# Fitting a nanobody to a Bifidobacterium endopeptidase

The surface this nanobody covers is a patch of strands, a loop and a small helical segment, with charged side chains beside hydrophobic ones. It belongs to an ImmA/IrrE family metallo-endopeptidase from Bifidobacterium, possibly just one domain of the protein.

Target: MNDATLTSWSKTLGVRVEERRLAGDRCGLYYDPLRLIIIDERLAGFQRRCTLCHELIHAHTRQAPRPRMRQL

Starting nanobody: EVQLVESGGGLVQTGDSLRLSCAASGSTYEYIVMAWFRQAPGKQRELVARVDLDGSTVYADFAKVRFTISRDTAKQTVYLQMSSLRPEDTAVYYCAVFTQYGAYWGQGTQVTVSS

Backbone model:
Amino acid sequence: MNDATLTSWSKTLGVRVEERRLAGDRCGLYYDPLRLIIIDERLAGFQRRCTLCHELIHAHTRQAPRPRMRQL
Amino acid sequence: EVQLVESGGGLVQTGDSLRLSCAASGSTYEYIVMAWFRQAPGKQRELVARVDLDGSTVYADFAKVRFTISRDTAKQTVYLQMSSLRPEDTAVYYCAVFTQYGAYWGQGTQVTVSS
Repeated sequence: MNDATLTSWSKTLGVRVEERRLAGDRCGLYYDPLRLIIIDERLAGFQRRCTLCHELIHAHTRQAPRPRMRQL
Repeated sequence: EVQLVESGGGLVQTGDSLRLSCAASGSTYEYIVMAWFRQAPGKQRELVARVDLDGSTVYADFAKVRFTISRDTAKQTVYLQMSSLRPEDTAVYYCAVFTQYGAYWGQGTQVTVSS
């Protein structure tokens, strides 16, 4: 999934994405009460996109009715 | 693990000011975000304001002009200064802190604004 698609998805979900240094080996966080994703600022390229996609799946899952019994 | 102690709520009249305080203790984690939420009867809990570790703030639209959030890093305390209070501001106000391990919530403090 490319950067434009991820940006569009975050806007559709009403989720803000910020970059910040996270402790240890943590790559990303999603705070549902704030609708906020934090991505570790050390990430770039493919790893950043994968991490953002992962956190957007969390945001999507908490907003939508369960579409199936499977994870995304 | 994290304990939050809220204070400053009460019954006030339209146009009054009130300052809420919330002290966080018992944590060895960095508080990435400290925030205030509110929940009025029959409504969903909503963000009032948040303050990030770098001091950046975000406010809900209803709060932008009348409310000010701040934090005292030395005391690990977050404040909400509320001015020009209206009956619509009547709610239970909750302090929250957000760490890399999750969110922690206070017990809530009632704010009631009479006309």

Residues are numbered sequentially along each chain, without an antibody scheme. All structures and binding changes here are computed by a model, not measured. Each candidate is built from the working design, the best so far, and compared with it.

## 1. I32L, Q100D and Y101D

Problem: What comes of rebranching a CDR1 side chain and adding two acids to CDR3?

Solution: The edits are predicted to stabilize the complex. Binder position 32 trades the target's Arg20 for Ile38. Asp100 keeps glutamine's packing against target Ala23 and adds hydrogen bonds to the Ala23 backbone and to Arg26, plausibly securing that loop. Position 101 has no steady contact either way. All three carry forward.

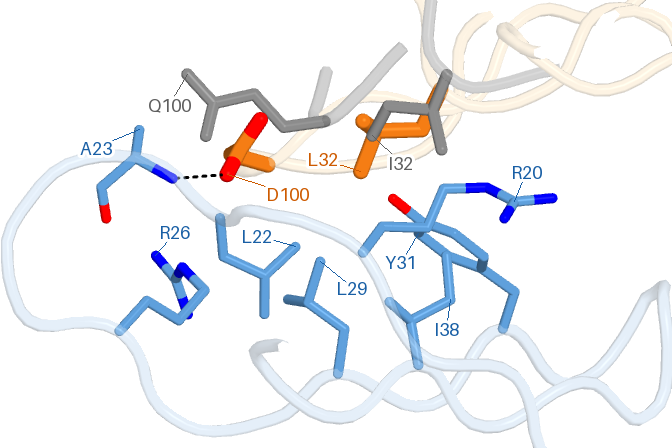
Q100D and I32L near target Arg20, Ala23, Arg26 and Ile38, with old side chains gray, new ones orange and target residues blue. Only one of the repeated predictions is pictured each time, with dashes for its possible hydrogen bonds; the text goes by what most predictions agree on, which may be fewer bonds.

## 2. L32V and D52E

Problem: How do a smaller CDR1 side chain and a longer CDR2 acid fare?

Solution: They are predicted to destabilize the complex severely, leaving no reliable pose. Leu32 had touched target Ile38, and Asp52 had formed a salt bridge with Arg20. Valine may fall short, or glutamate may press too near the target's acidic Glu18.

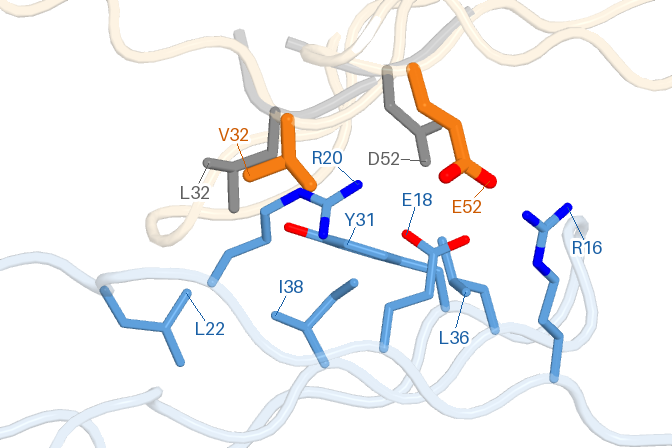
D52E and L32V near target Glu18, Arg20 and Ile38.

## 3. F98L and D100W

Problem: What if CDR3 loses one aromatic side chain and gains another?

Solution: A large destabilization is predicted, and the model cannot place the binder confidently. Phe98 had nestled against target Tyr31, Pro33 and Leu34, which leucine may cover poorly. Tryptophan also replaces the small acid that hydrogen-bonded to the target loop.

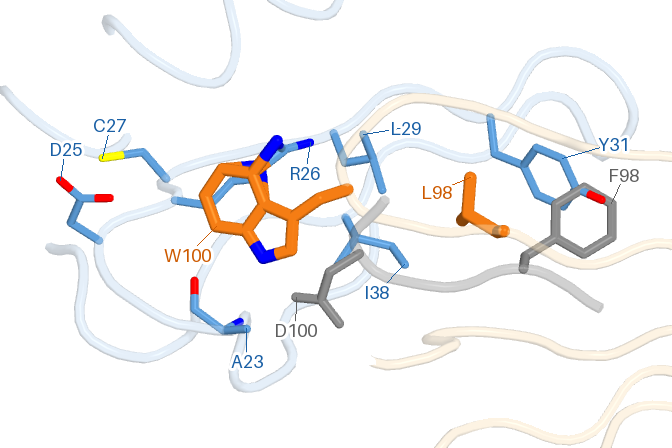
D100W and F98L near target Ala23, Arg26 and Tyr31.

## 4. T99K and D100S

Problem: Does CDR3 benefit from a lysine followed by a serine?

Solution: This pair is predicted to destabilize the complex. Position 99 keeps its backbone hydrogen bond to target Tyr31, but Ser100 merely rests against Arg26, without aspartate's hydrogen bonds. Their loss is a plausible cause.

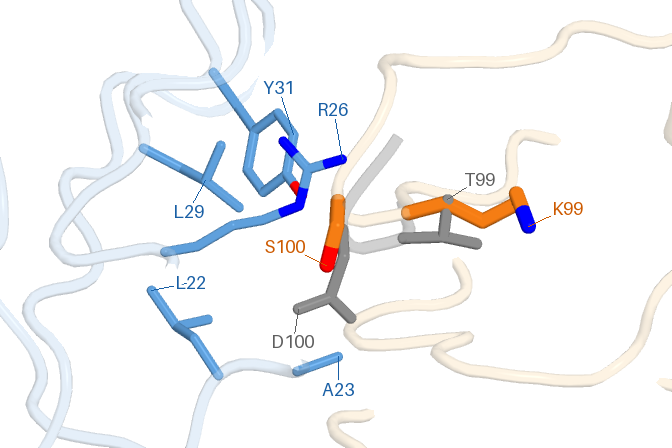
D100S and T99K near target Ala23, Arg26 and Tyr31.

## 5. V33Y, D54F and F98S

Problem: What happens with new rings in CDR1 and CDR2, and one fewer in CDR3?

Solution: The candidate is predicted to destabilize the complex greatly, with no dependable pose. Asp54 can no longer pair with target Arg20. Val33 and Phe98 both touched target Leu34, so tyrosine may crowd that spot while serine leaves a gap.

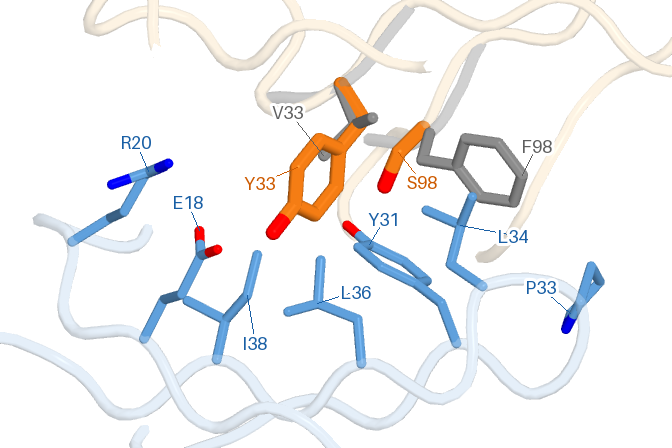
V33Y and F98S, overlaid on the earlier pose, near target Tyr31, Pro33 and Leu34.

## 6. V58Y, F98M and D100E

Problem: How does a CDR2 tyrosine combine with two flexible CDR3 side chains?

Solution: The model predicts a sharp destabilization and finds no convincing arrangement. Val58 only grazed target Arg16, whereas Phe98 and Asp100 were well engaged. Methionine lacks phenylalanine's flat face, and glutamate may shift the hydrogen bonding to the target loop.

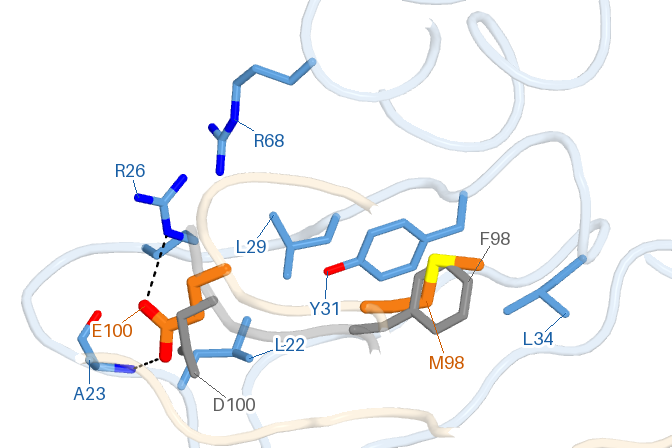
D100E and F98M near target Ala23, Arg26, Tyr31 and Leu34.

## 7. V33I and D100Y

Problem: Is there room for larger side chains in CDR1 and CDR3?

Solution: Together they are predicted to stabilize the complex. Ile33 keeps target Leu34 and also reaches Tyr31. Tyr100 spreads across target Leu22, Ala23, Arg26 and Leu29, retaining a hydrogen bond to the Ala23 backbone but not the one to Arg26. Framework Leu47 now meets Leu34 too. Broader hydrophobic contact probably helps, and both edits join the working design.

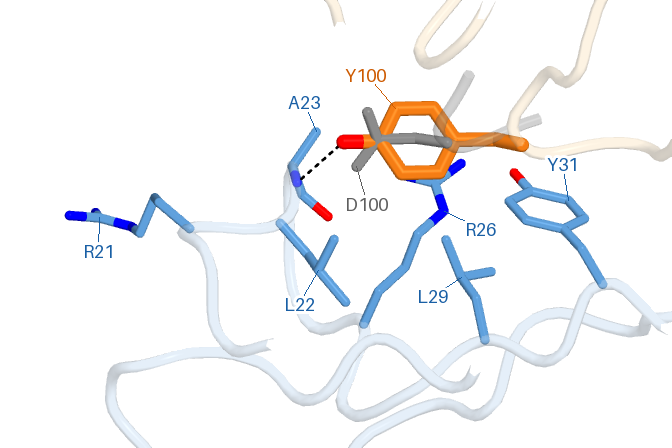
D100Y near target Leu22, Ala23, Arg26 and Leu29.

## 8. R50L and F98N

Problem: What follows from making a CDR2 position hydrophobic and a CDR3 position polar?

Solution: The edits are predicted to destabilize the complex heavily, and the pose becomes uncertain. Arg50 had paired with target Glu18 while lying against Leu34 and Leu36. Leucine cannot supply that charge, and asparagine seems ill suited to Phe98's hydrophobic site.

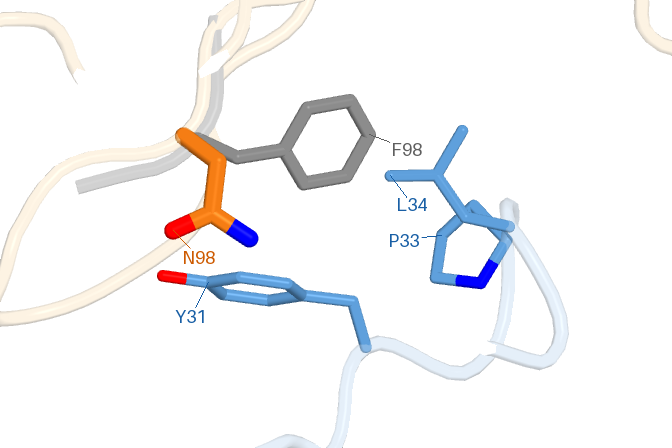
F98N, overlaid on the earlier pose, near target Tyr31, Pro33 and Leu34.

## 9. T99D and Y100E

Problem: How do two more acids in CDR3 perform?

Solution: They are predicted to destabilize the complex. Asp99 preserves the backbone bond to target Tyr31. Glu100 keeps the Ala23 hydrogen bond and gains a salt bridge with Arg26, but loses Leu22. The charge pair may not repay the loss of the ring.

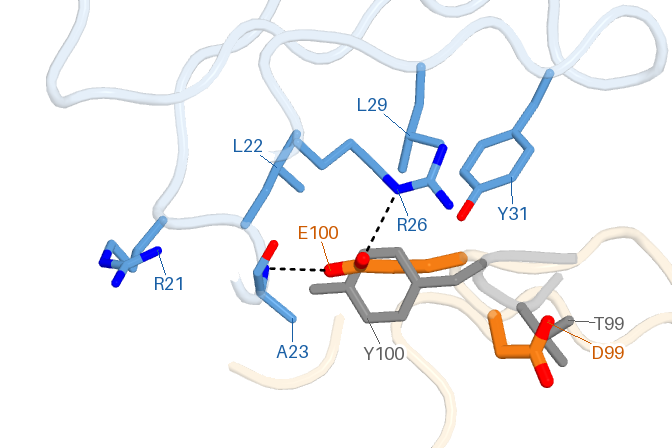
Y100E and T99D near target Leu22, Arg26 and Tyr31.

## 10. D52I and F98Y

Problem: What about removing a CDR2 charge and adding a CDR3 hydroxyl?

Solution: The prediction is a strongly destabilized complex with no trustworthy pose. Isoleucine cannot reproduce Asp52's salt bridge with target Arg20. Tyr98 retains a ring, but its hydroxyl may fit badly around target Pro33 and Leu34.

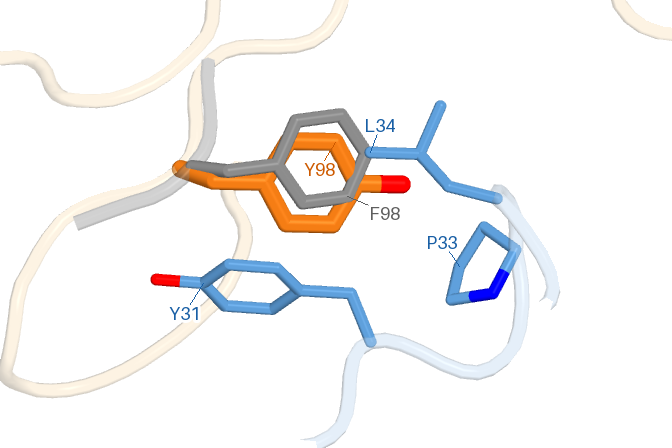
F98Y, overlaid on the earlier pose, near target Tyr31, Pro33 and Leu34.

## 11. I33L, F98L and Y100W

Problem: Can hydrophobic side chains in CDR1 and CDR3 swap for their relatives?

Solution: These swaps are predicted to destabilize the complex drastically, and no clear pose emerges. Ile33 and Phe98 had shared target Tyr31 and Leu34, while Tyr100 covered the loop around Ala23. All three stay largely hydrophobic, suggesting that shape matters too.

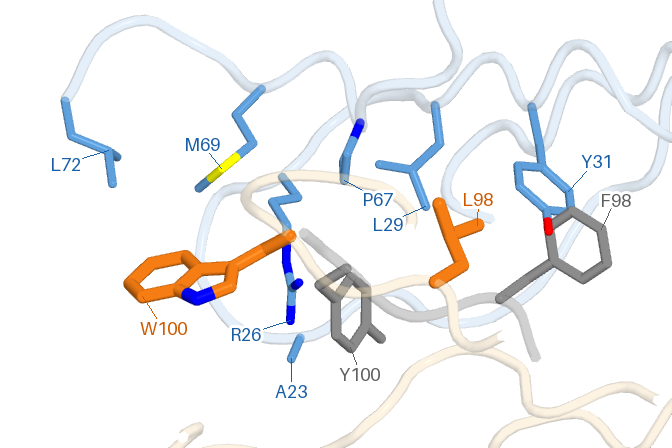
Y100W and F98L near target Ala23, Arg26, Leu29 and Tyr31.

## 12. D52E, F98N and Y100W

Problem: Do these previously tried CDR2 and CDR3 edits behave differently together?

Solution: A major destabilization is again predicted, with the binder's placement unresolved. The edits alter the partners of target Arg20, Pro33 and Ala23 at once, so none can be singled out.

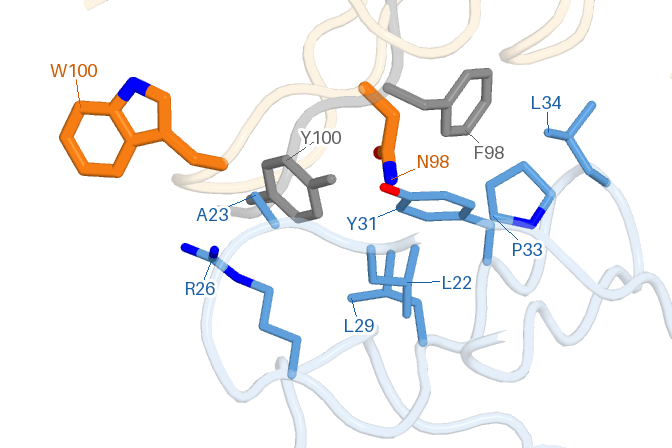
Y100W and F98N, overlaid on the earlier pose, near target Ala23, Tyr31 and Leu34.

## 13. F98Y and Y100E

Problem: What if CDR3 has tyrosine at 98 and glutamate at 100?

Solution: This is predicted to destabilize the complex profoundly, without a credible pose. Glu100 still allowed a pose in candidate 9, so suspicion falls on replacing Phe98 against target Tyr31, Pro33 and Leu34.

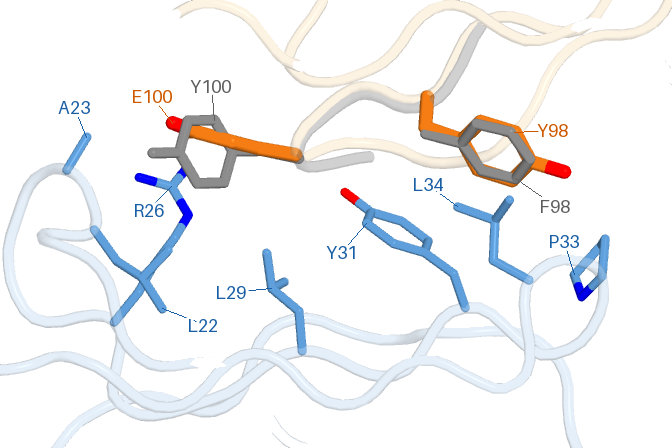
Y100E and F98Y, overlaid on the earlier pose, near target Arg26, Tyr31 and Pro33.

## 14. Y29D and S56N

Problem: What do an aspartate in CDR1 and an asparagine in CDR2 contribute?

Solution: They are predicted to stabilize the complex, and both are kept. Binder Tyr29 only brushed target Arg26, and neither new residue makes a steady contact, so direct contacts do not explain the gain. Elsewhere, target Arg20 moves away from binder Arg50 and Asp52, packing against Leu53 and pairing with Asp54.

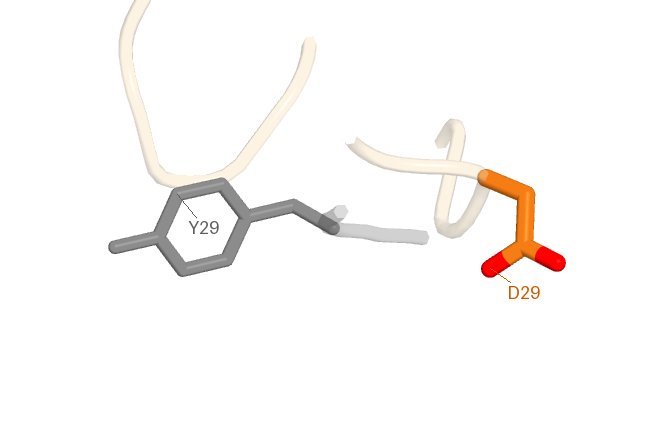
Y29D, with the old binder overlaid on the new pose and no target residue near enough to draw.

## 15. E30A, L32Q and Y100F

Problem: How do two CDR1 edits pair with removing a CDR3 hydroxyl?

Solution: The trio is predicted to destabilize the complex substantially. Phe100 loses target Leu22 and the hydrogen bond to Ala23, hinting that tyrosine's hydroxyl matters. Gln32 also gives up light contact with target Leu29 and Tyr31, while position 30 has no steady contact before or after. Target Arg20 leaves Leu53 and regains Asp52.

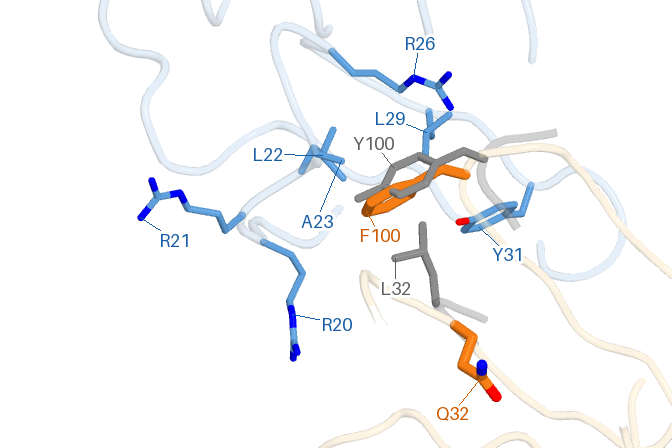
Y100F and L32Q near target Leu22, Ala23, Leu29 and Tyr31.

## 16. D29Y, D54G and Y100E

Problem: What comes of a restored CDR1 tyrosine, a CDR2 glycine and a CDR3 glutamate?

Solution: The combination is predicted to destabilize the complex. Glu100 retains tyrosine's contacts and adds a salt bridge and backbone hydrogen bond to target Arg26, which Tyr29 skims. However, target Arg20 loses both Asp54 and Leu53, which may outweigh those gains.

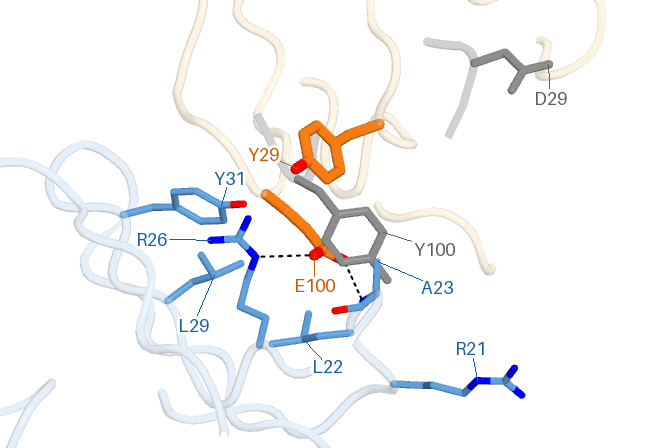
Y100E and D29Y near target Leu22, Ala23, Arg26 and Leu29.

## What this target wants

Candidate 14 is the best design overall, carrying Y29D, I32L, V33I, S56N, Q100Y and Y101D. It is predicted to form a much more stable complex than the starting nanobody, with a confidently modelled interface.

Final nanobody: EVQLVESGGGLVQTGDSLRLSCAASGSTDEYLIMAWFRQAPGKQRELVARVDLDGNTVYADFAKVRFTISRDTAKQTVYLQMSSLRPEDTAVYYCAVFTYDGAYWGQGTQVTVSS

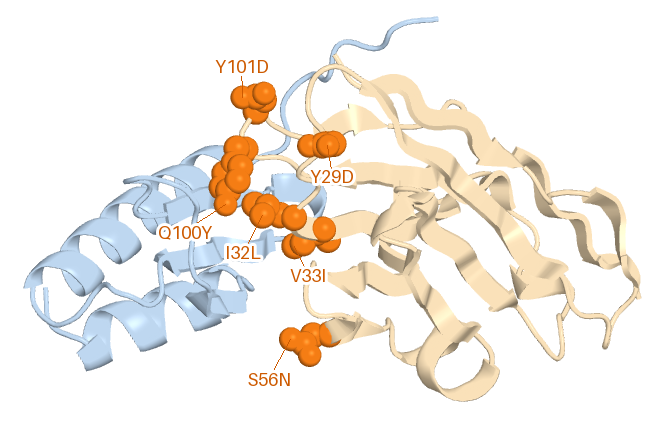
The final complex, with the target pale blue, the binder pale orange and side chains that differ from the start as orange spheres.

The predictions favor a hydrophobic cradle for target Pro33 and Leu34, built from binder Ile33, Phe37, Leu47, Phe98 and Trp105. Every candidate replacing Phe98 loses its pose, although each carries other edits too.

At binder position 100 they favor tyrosine, which combines broad packing with a hydrogen bond to the target's Ala23 backbone. Position 99 holds target Tyr31 through its backbone, and no candidate improves on threonine there. In CDR2, they favor complementary charges: Arg50 for target Glu18, and an aspartate for Arg20, supplied finally by Asp54 with Leu53 alongside.

The same predictions argue against replacing Phe98 or Asp52, removing those CDR2 charges, or trading Tyr100 for a salt bridge. Because edits always come in groups, each preference remains an inference.